Redesigning a minibinder against a bacterial SnoaL-like domain-containing protein

The target is a bacterial SnoaL-like domain-containing protein.

Target sequence: MTVPTGPGDLAAVVDRLAIDDVLSSYAAGLDAQDWRLWRSIFVPEVVFDMQSVHGRPPVLEEIDKTVSVIRVQFAGFRATQHVIVNRRHTIEGDRAQVLATMQAWHWFDERCYTMFGYYDDKLVRTAEGWRLAEVQLNLTRTDGDPAVMKDAWRRGKELIANV

Starting binder: MTEEELIEEILEIIHKEYDEFVEKNLPDGKSPKNPSELFYVIAYDASGELHEKVPDDMSLEEDWKLRKKLIEKGEKELEEEYKESKGL

Predicted starting complex, target first:
Amino acid sequence: MTVPTGPGDLAAVVDRLAIDDVLSSYAAGLDAQDWRLWRSIFVPEVVFDMQSVHGRPPVLEEIDKTVSVIRVQFAGFRATQHVIVNRRHTIEGDRAQVLATMQAWHWFDERCYTMFGYYDDKLVRTAEGWRLAEVQLNLTRTDGDPAVMKDAWRRGKELIANV
Amino acid sequence: MTEEELIEEILEIIHKEYDEFVEKNLPDGKSPKNPSELFYVIAYDASGELHEKVPDDMSLEEDWKLRKKLIEKGEKELEEEYKESKGL
């Protein structure tokens, strides 16, 4: 471990803090269902690799479309809580990788489904700051009732159809 | 199977699921208040079936373009169905 001693070292510290703010906003945006905040942390077209969750290959998505989908599911939860910690950064110019431990609780009424794992994310520096370009969630374990996720999805669809 | 035939096959599944959801969850004859959003959400679940039916060597960009075509066509079909139901 080296202690920052000059302008270049300070820039690296600033970059790590900015990237940490992006990851914190990922969690805060989801749990508060603040979709303007959550959307703001991404580039317009993002690779999502959720293969460990559902077995499907990575996809390239327009972030506005991704938001339109996940806000439906999140409206169906009673609550969620995402914790993203233990961040390890690799920063090379205008590109970065971050590994971060994650734990996420999802409640449908009194039932809970908990995900344990880590993110392996890629970021790019833009004119507006650091933004997520690739999100990879790697589940290591889950606990509780997986039907929570499907039930939230169903309730969210009922809400947008006004049934 | 051509790209067009694949898109039509997947759209048939999406429309079936959309119609079943509406029938189960809305009063007879009532339309969803957010039909395009509901369609897109249901289509999102069907996107995995599109991948299973395409060549394994399709790039991320090719897959994304195909999914965009699928969604655009489905939304147009839903809009046309709405106009027909109103006699337009």

All structures and binding outcomes here are computational predictions, and none has been measured.

The first mutant makes the binder edits Leu26Phe and Tyr40Phe, and relative to the starting design, predicted binding improves. In the loop after helix 1, Phe26 offers a larger nonpolar surface to the same target residues, Ala161 and Val163. On helix 2, Phe40 sheds a hydroxyl but stays against the target's Lys65 and Val69. Either edit could be responsible. Both enter the baseline, the best design so far, on which each new mutant is built.

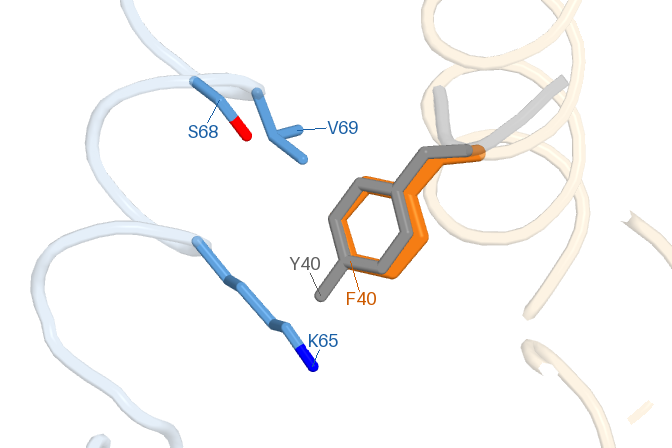
Tyr40Phe beside target Lys65, Ser68 and Val69, with the old side chain gray, the new one orange and target residues blue. Here and below, any dashes link polar atoms that lie close in one sampled model; the text counts only contacts that most of the models share.

With Pro32Tyr and Val41Ile, the computed strength of binding shrinks. Loop residue 32 shifts from the target's Ala161 to Ile160. On helix 2, the longer Ile41 keeps target Val72 and Trp153 but loses Lys157. The binder's Phe21 also loses contacts, suggesting that the added bulk disturbs nearby packing. Neither edit is kept.

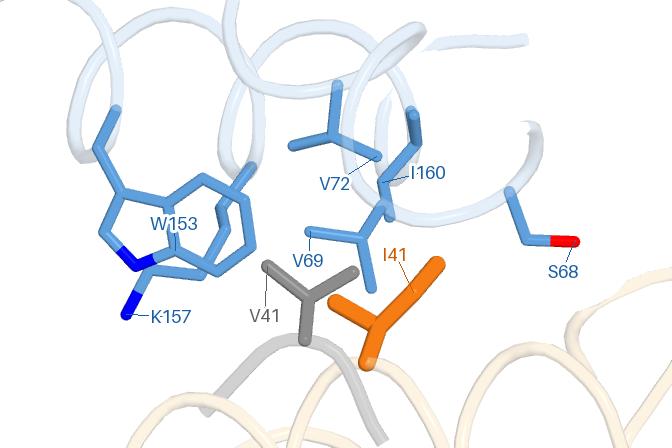
Val41Ile among target Val72, Trp153 and Lys157.

The Phe40Val and Tyr44Gln mutant is predicted to bind about as tightly as the baseline. Val40 leaves the target's Lys65 and only grazes Val69, while Gln44, a helical turn away, keeps target Val69 but loses Trp153. A salt bridge from binder Lys68 to target Glu62 may offset the loss of both rings. The baseline stands.

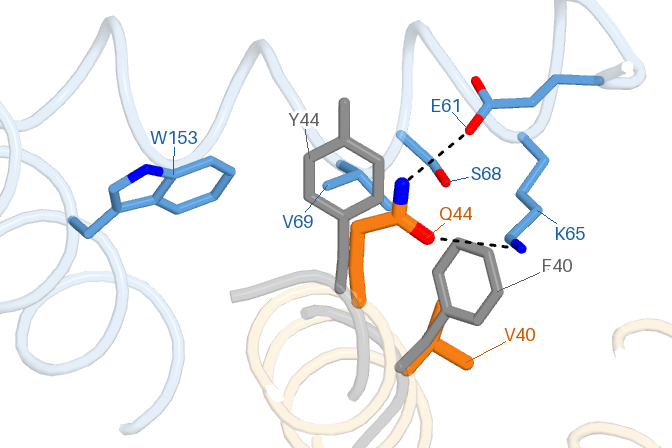
Tyr44Gln and Phe40Val near target Lys65, Val69 and Trp153.

Lys33His with Leu60Trp is a large predicted setback. In the baseline, Lys33 lies along the target's Ala161 and Asn162, with a backbone hydrogen bond to the former, and the binder's Leu60, on helix 3, rests on target Pro58 and Val59. The mutant cannot be placed reliably, so crowding by tryptophan is only a guess. Both edits are dropped.

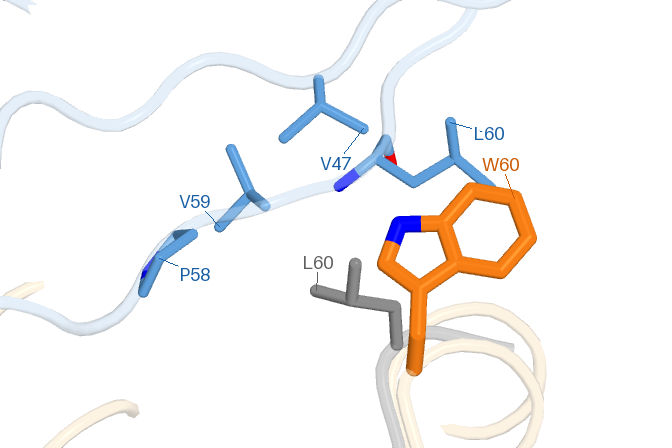
Leu60Trp laid onto the earlier design's pose, near target Val47, Pro58 and Val59.

Val41Trp with Trp64Lys is, in short, predicted to be far worse. Val41 sits among the target's Val72, Trp153 and Lys157, where an indole ring may not fit, and Trp64 on helix 3 covers target Leu60, Glu61 and Glu62. No dependable complex emerges to show what replaces these contacts, and the mutant is discarded.

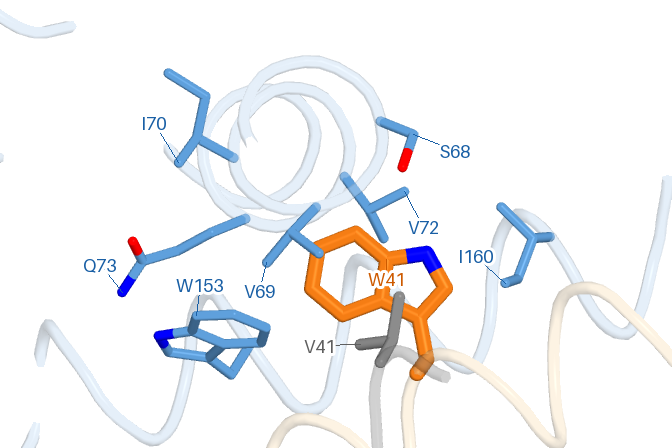
Val41Trp among target Val69, Val72, Trp153 and Ile160.

For Ser36Leu and Asp63Gly, the computed verdict is inconsequential. Residue 36 on helix 2 makes no lasting target contact in either form, and glycine removes only the glancing touch of Asp63, on helix 3, against target Val59. Neither edit is carried forward.

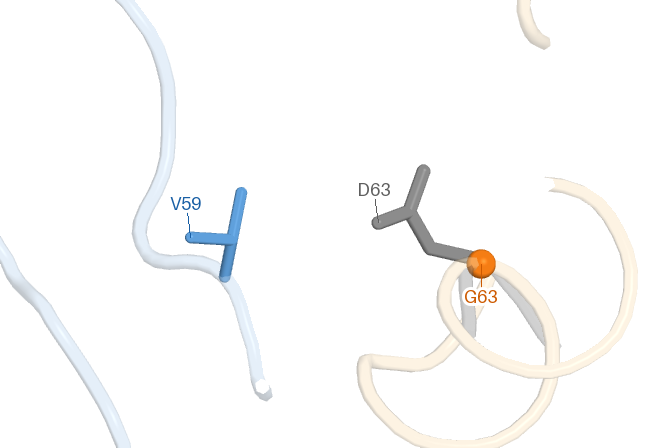
Asp63Gly beside target Val59.

With Phe21His and Phe40Gln, predicted binding deteriorates sharply. Phe21 on helix 1 spans the target's Lys157, Glu158, Ala161 and Val163, while Phe40 covers target Lys65 and Val69. The more polar replacements yield no trustworthy arrangement and are rejected. Since an earlier mutant tolerates losing the ring at 40, suspicion leans toward His21, though glutamine may also matter.

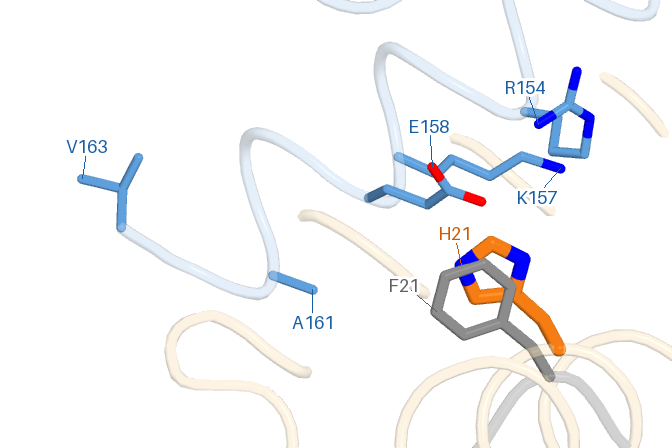
Phe21His near target Lys157, Glu158, Ala161 and Val163.

For Asn34Glu and Val41Thr, the modelled strength of binding shrinks greatly. Glutamate cannot donate a hydrogen bond like the one the loop's Asn34 probably gives to the backbone of target Ile160. Threonine keeps the shape of Val41 but brings a hydroxyl toward the nonpolar target residues Val72 and Trp153. Either could hurt, but the mutant's placement is too uncertain to tell, and the baseline stays.

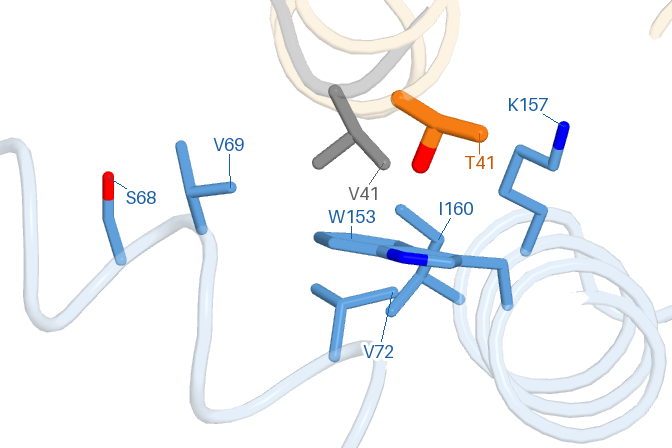
Val41Thr laid onto the earlier design's pose, near target Val72, Trp153 and Lys157.

The Phe26Ile and Gly48Tyr mutant is expected to bind about as tightly as the baseline. Ile26 keeps the target's Val163 but gives up Ala161. On helix 2, Tyr48 leans on target Arg56, which glycine hardly reaches. A loss and a gain may cancel, and neither edit is retained.

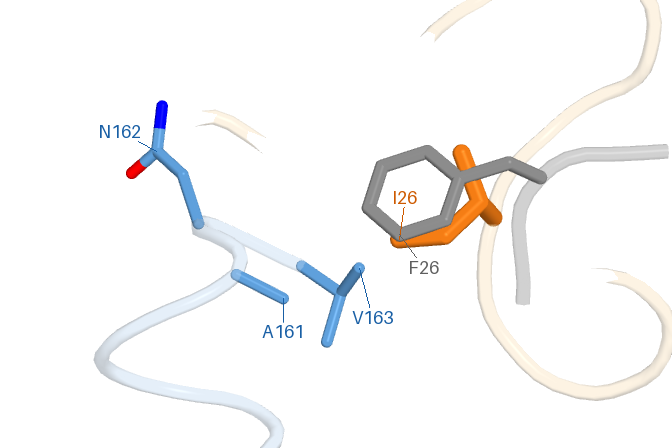
Phe26Ile beside target Ala161, Asn162 and Val163.

Gly48Trp with Trp64Arg is a predicted improvement. Where glycine has no side chain, Trp48 spreads across the target's His54, Arg56 and Val59. Arg64 retains contact with target Leu60 and forms salt bridges with Glu45 and Glu62, so a positive charge plausibly suits these acidic strands. The two contributions cannot be separated, and both edits join the baseline.

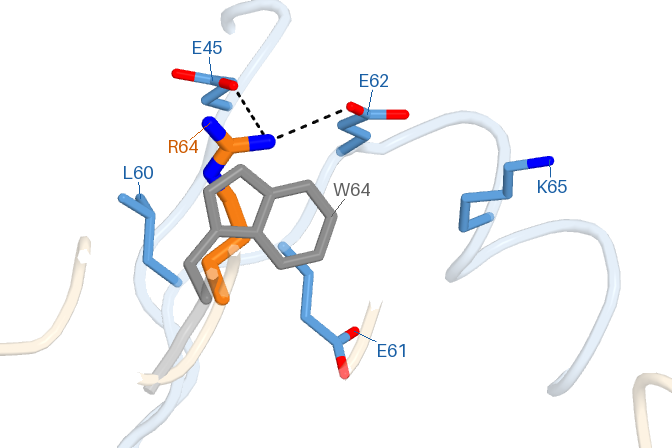
Trp64Arg with target Glu45, Leu60 and Glu62.

Glu37Leu with Trp48Tyr is, in a word, neutral in the prediction. Leu37 on helix 2 stays against the target's Ile160 but forfeits a salt bridge to Arg71. Tyr48 keeps target Arg56 and Val59 and trades His54 for a hydrogen bond to Glu61, which loses its salt bridge with binder Arg67. The bridge at 37 thus seems dispensable here. The baseline is unchanged.

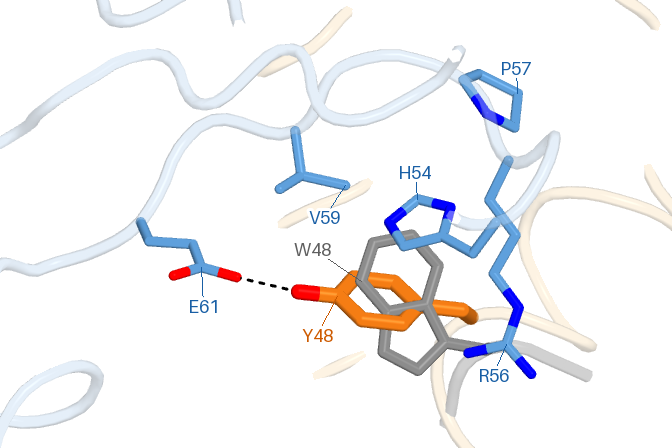
Trp48Tyr near target His54, Arg56, Val59 and Glu61.

For Phe21Tyr and Trp48Glu, the computed verdict is strongly detrimental. Tyr21 only skims the target's Lys157, Glu158 and Ala161 and loses Val163, perhaps because its hydroxyl is hard to accommodate. Glu48 scarcely meets target Arg56 despite the opposite charge, and the broad tryptophan contact is gone. Both sites lose packing, and both edits are dropped.

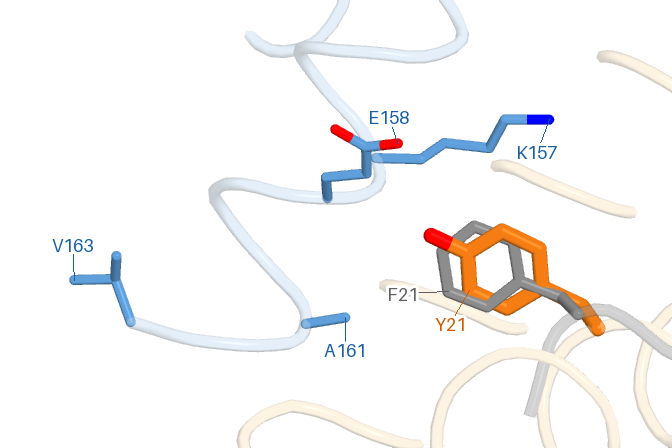
Phe21Tyr beside target Lys157, Glu158, Ala161 and Val163.

With Phe21Arg and Leu38Trp, predicted binding deteriorates severely. Arginine replaces a well-packed ring with a positive charge near the target's Lys157, while tryptophan adds bulk on helix 2 where Leu38 meets target Lys157 and Ile160. Repulsion and crowding are plausible, but there is no reliable complex to confirm either. The baseline holds.

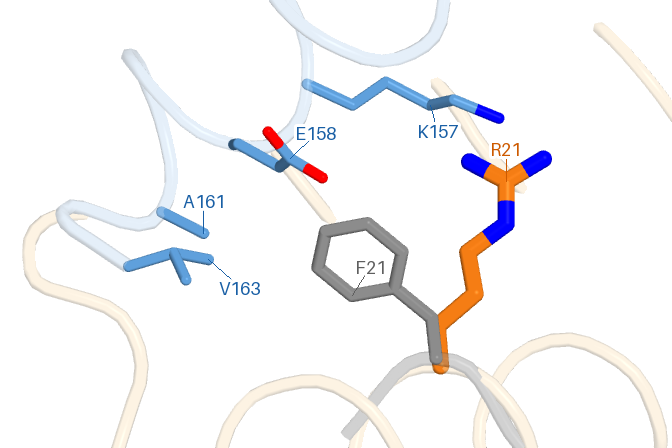
Phe21Arg laid onto the earlier design's pose, near target Lys157, Glu158 and Ala161.

For Asp63Leu and Lys68Tyr, both on helix 3, the expected strength of binding persists. Leu63 loses a faint contact with target Val59. Tyr68 lies against the target's Glu62 and Lys65 and hydrogen bonds to the Glu62 backbone, where lysine only brushes that residue. However, binder Leu60 leaves target Pro58 and Val59, possibly cancelling the gain. The edits are not kept.

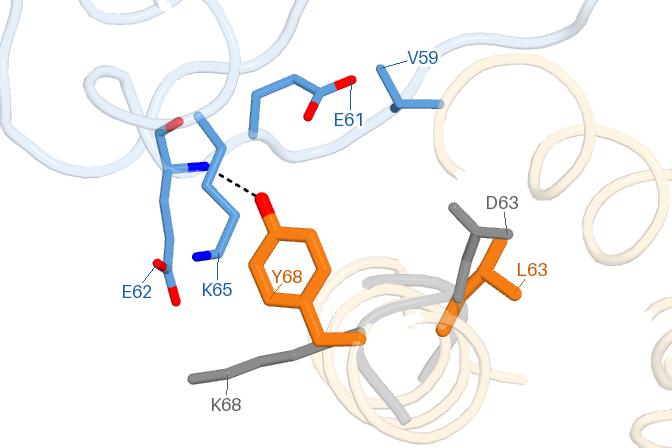
Lys68Tyr and Asp63Leu with target Val59, Glu62 and Lys65.

The Tyr44Glu and Arg67Lys mutant is predicted to bind far less tightly than the baseline. The target's Glu61 has a hydrogen bond from Tyr44 and a salt bridge from Arg67 on helix 3 before the edits. Afterward it faces the like charge of Glu44, while the shorter Lys67 merely grazes target Val59. Exchanging these partners for repulsion probably explains the loss, and the mutant is rejected.

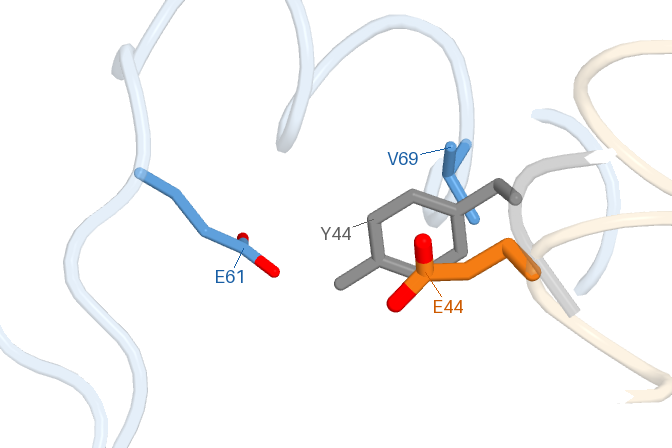
Tyr44Glu beside target Glu61 and Val69.

Pro32Ile with Phe40Tyr amounts to a computed improvement. Ile32 touches target Ala161 as proline does, and the restored Tyr40 keeps target Lys65 and Val69 while losing Ser68, so the direct contacts explain little. Elsewhere, binder Asn34 gains a backbone hydrogen bond to target Ile160, and binder Asp45 hydrogen bonds to target Trp153. Removing proline may let the loop settle differently. This mutant becomes the baseline.

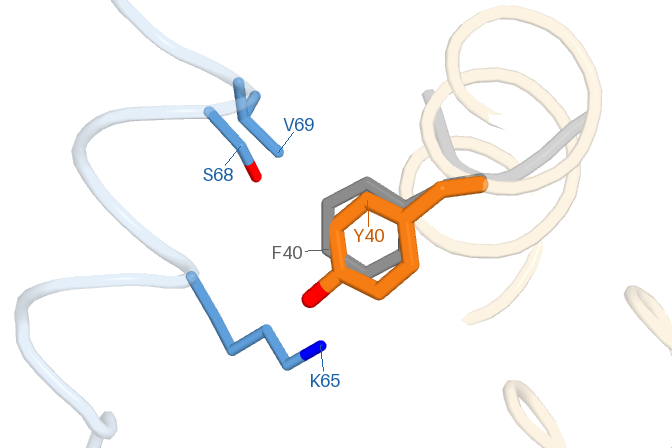
Phe40Tyr beside target Lys65, Ser68 and Val69.

Ile32Val with Val41Leu is, in a word, worse by prediction. Val32 still meets target Ala161, and Leu41 adds the target's Val69 and Ile160 to the contacts of Val41. Yet binder Asn34 loses its new backbone bond, and binder Lys68 loses a salt bridge to target Glu62. Leucine may wedge the surfaces apart, although the loop edit could also contribute. Neither is adopted.

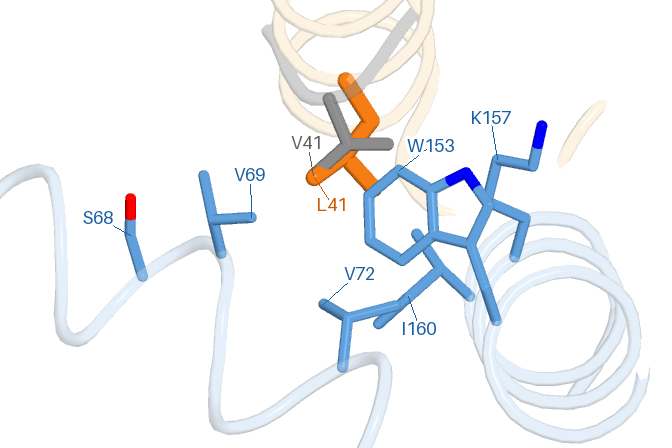
Val41Leu among target Val69, Val72, Trp153, Lys157 and Ile160.

For Tyr44Ser and Leu60Glu, the predicted verdict is highly detrimental. Serine is probably too short to reach the target's Glu61 and Val69 as Tyr44 does, and glutamate puts a charge where binder Leu60 covers the nonpolar target residues Pro58 and Val59. No credible bound arrangement is found, and the edits are discarded.

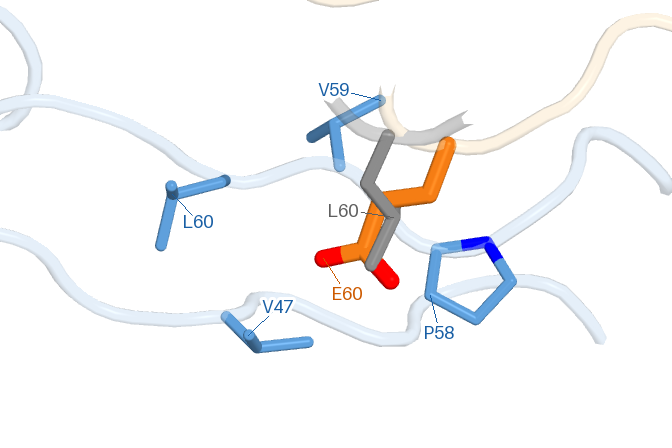
Leu60Glu near target Val47, Pro58 and Val59.

The best design overall comes from the Pro32Ile and Phe40Tyr mutant and is predicted to bind far better than the start. It carries Leu26Phe, Pro32Ile, Gly48Trp and Trp64Arg, with position 40 back at its original tyrosine.

Final binder: MTEEELIEEILEIIHKEYDEFVEKNFPDGKSIKNPSELFYVIAYDASWELHEKVPDDMSLEEDRKLRKKLIEKGEKELEEEYKESKGL

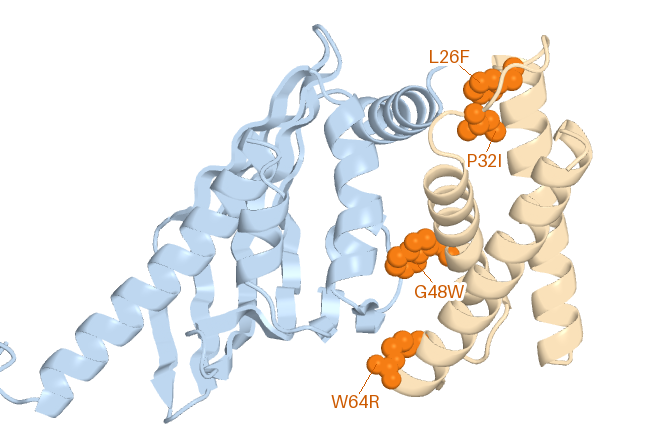
The final complex, with the target pale blue, the binder pale orange and side chains that differ from the start as orange spheres.

Because the edits come in pairs, preferences at single positions are inferences. Against the target's C-terminal helix and tail, the predictions favor a binder with phenylalanine at 21, nonpolar side chains at 26 and 32, and Asn34 bonding to the target backbone. On helix 2 they favor a small nonpolar valine at 41 and a large aromatic at 48, while 40 accepts tyrosine or phenylalanine. Along the target's strands, they favor binder Leu60 on the nonpolar patch, and hydrogen bond donors or positive charges, supplied by Tyr44, Arg64, Arg67 and Lys68, facing target Glu45, Glu61 and Glu62. They disfavor designs with more polar residues at 21, larger or polar ones at 41, tryptophan at 60, or glutamate at 44, 48 or 60.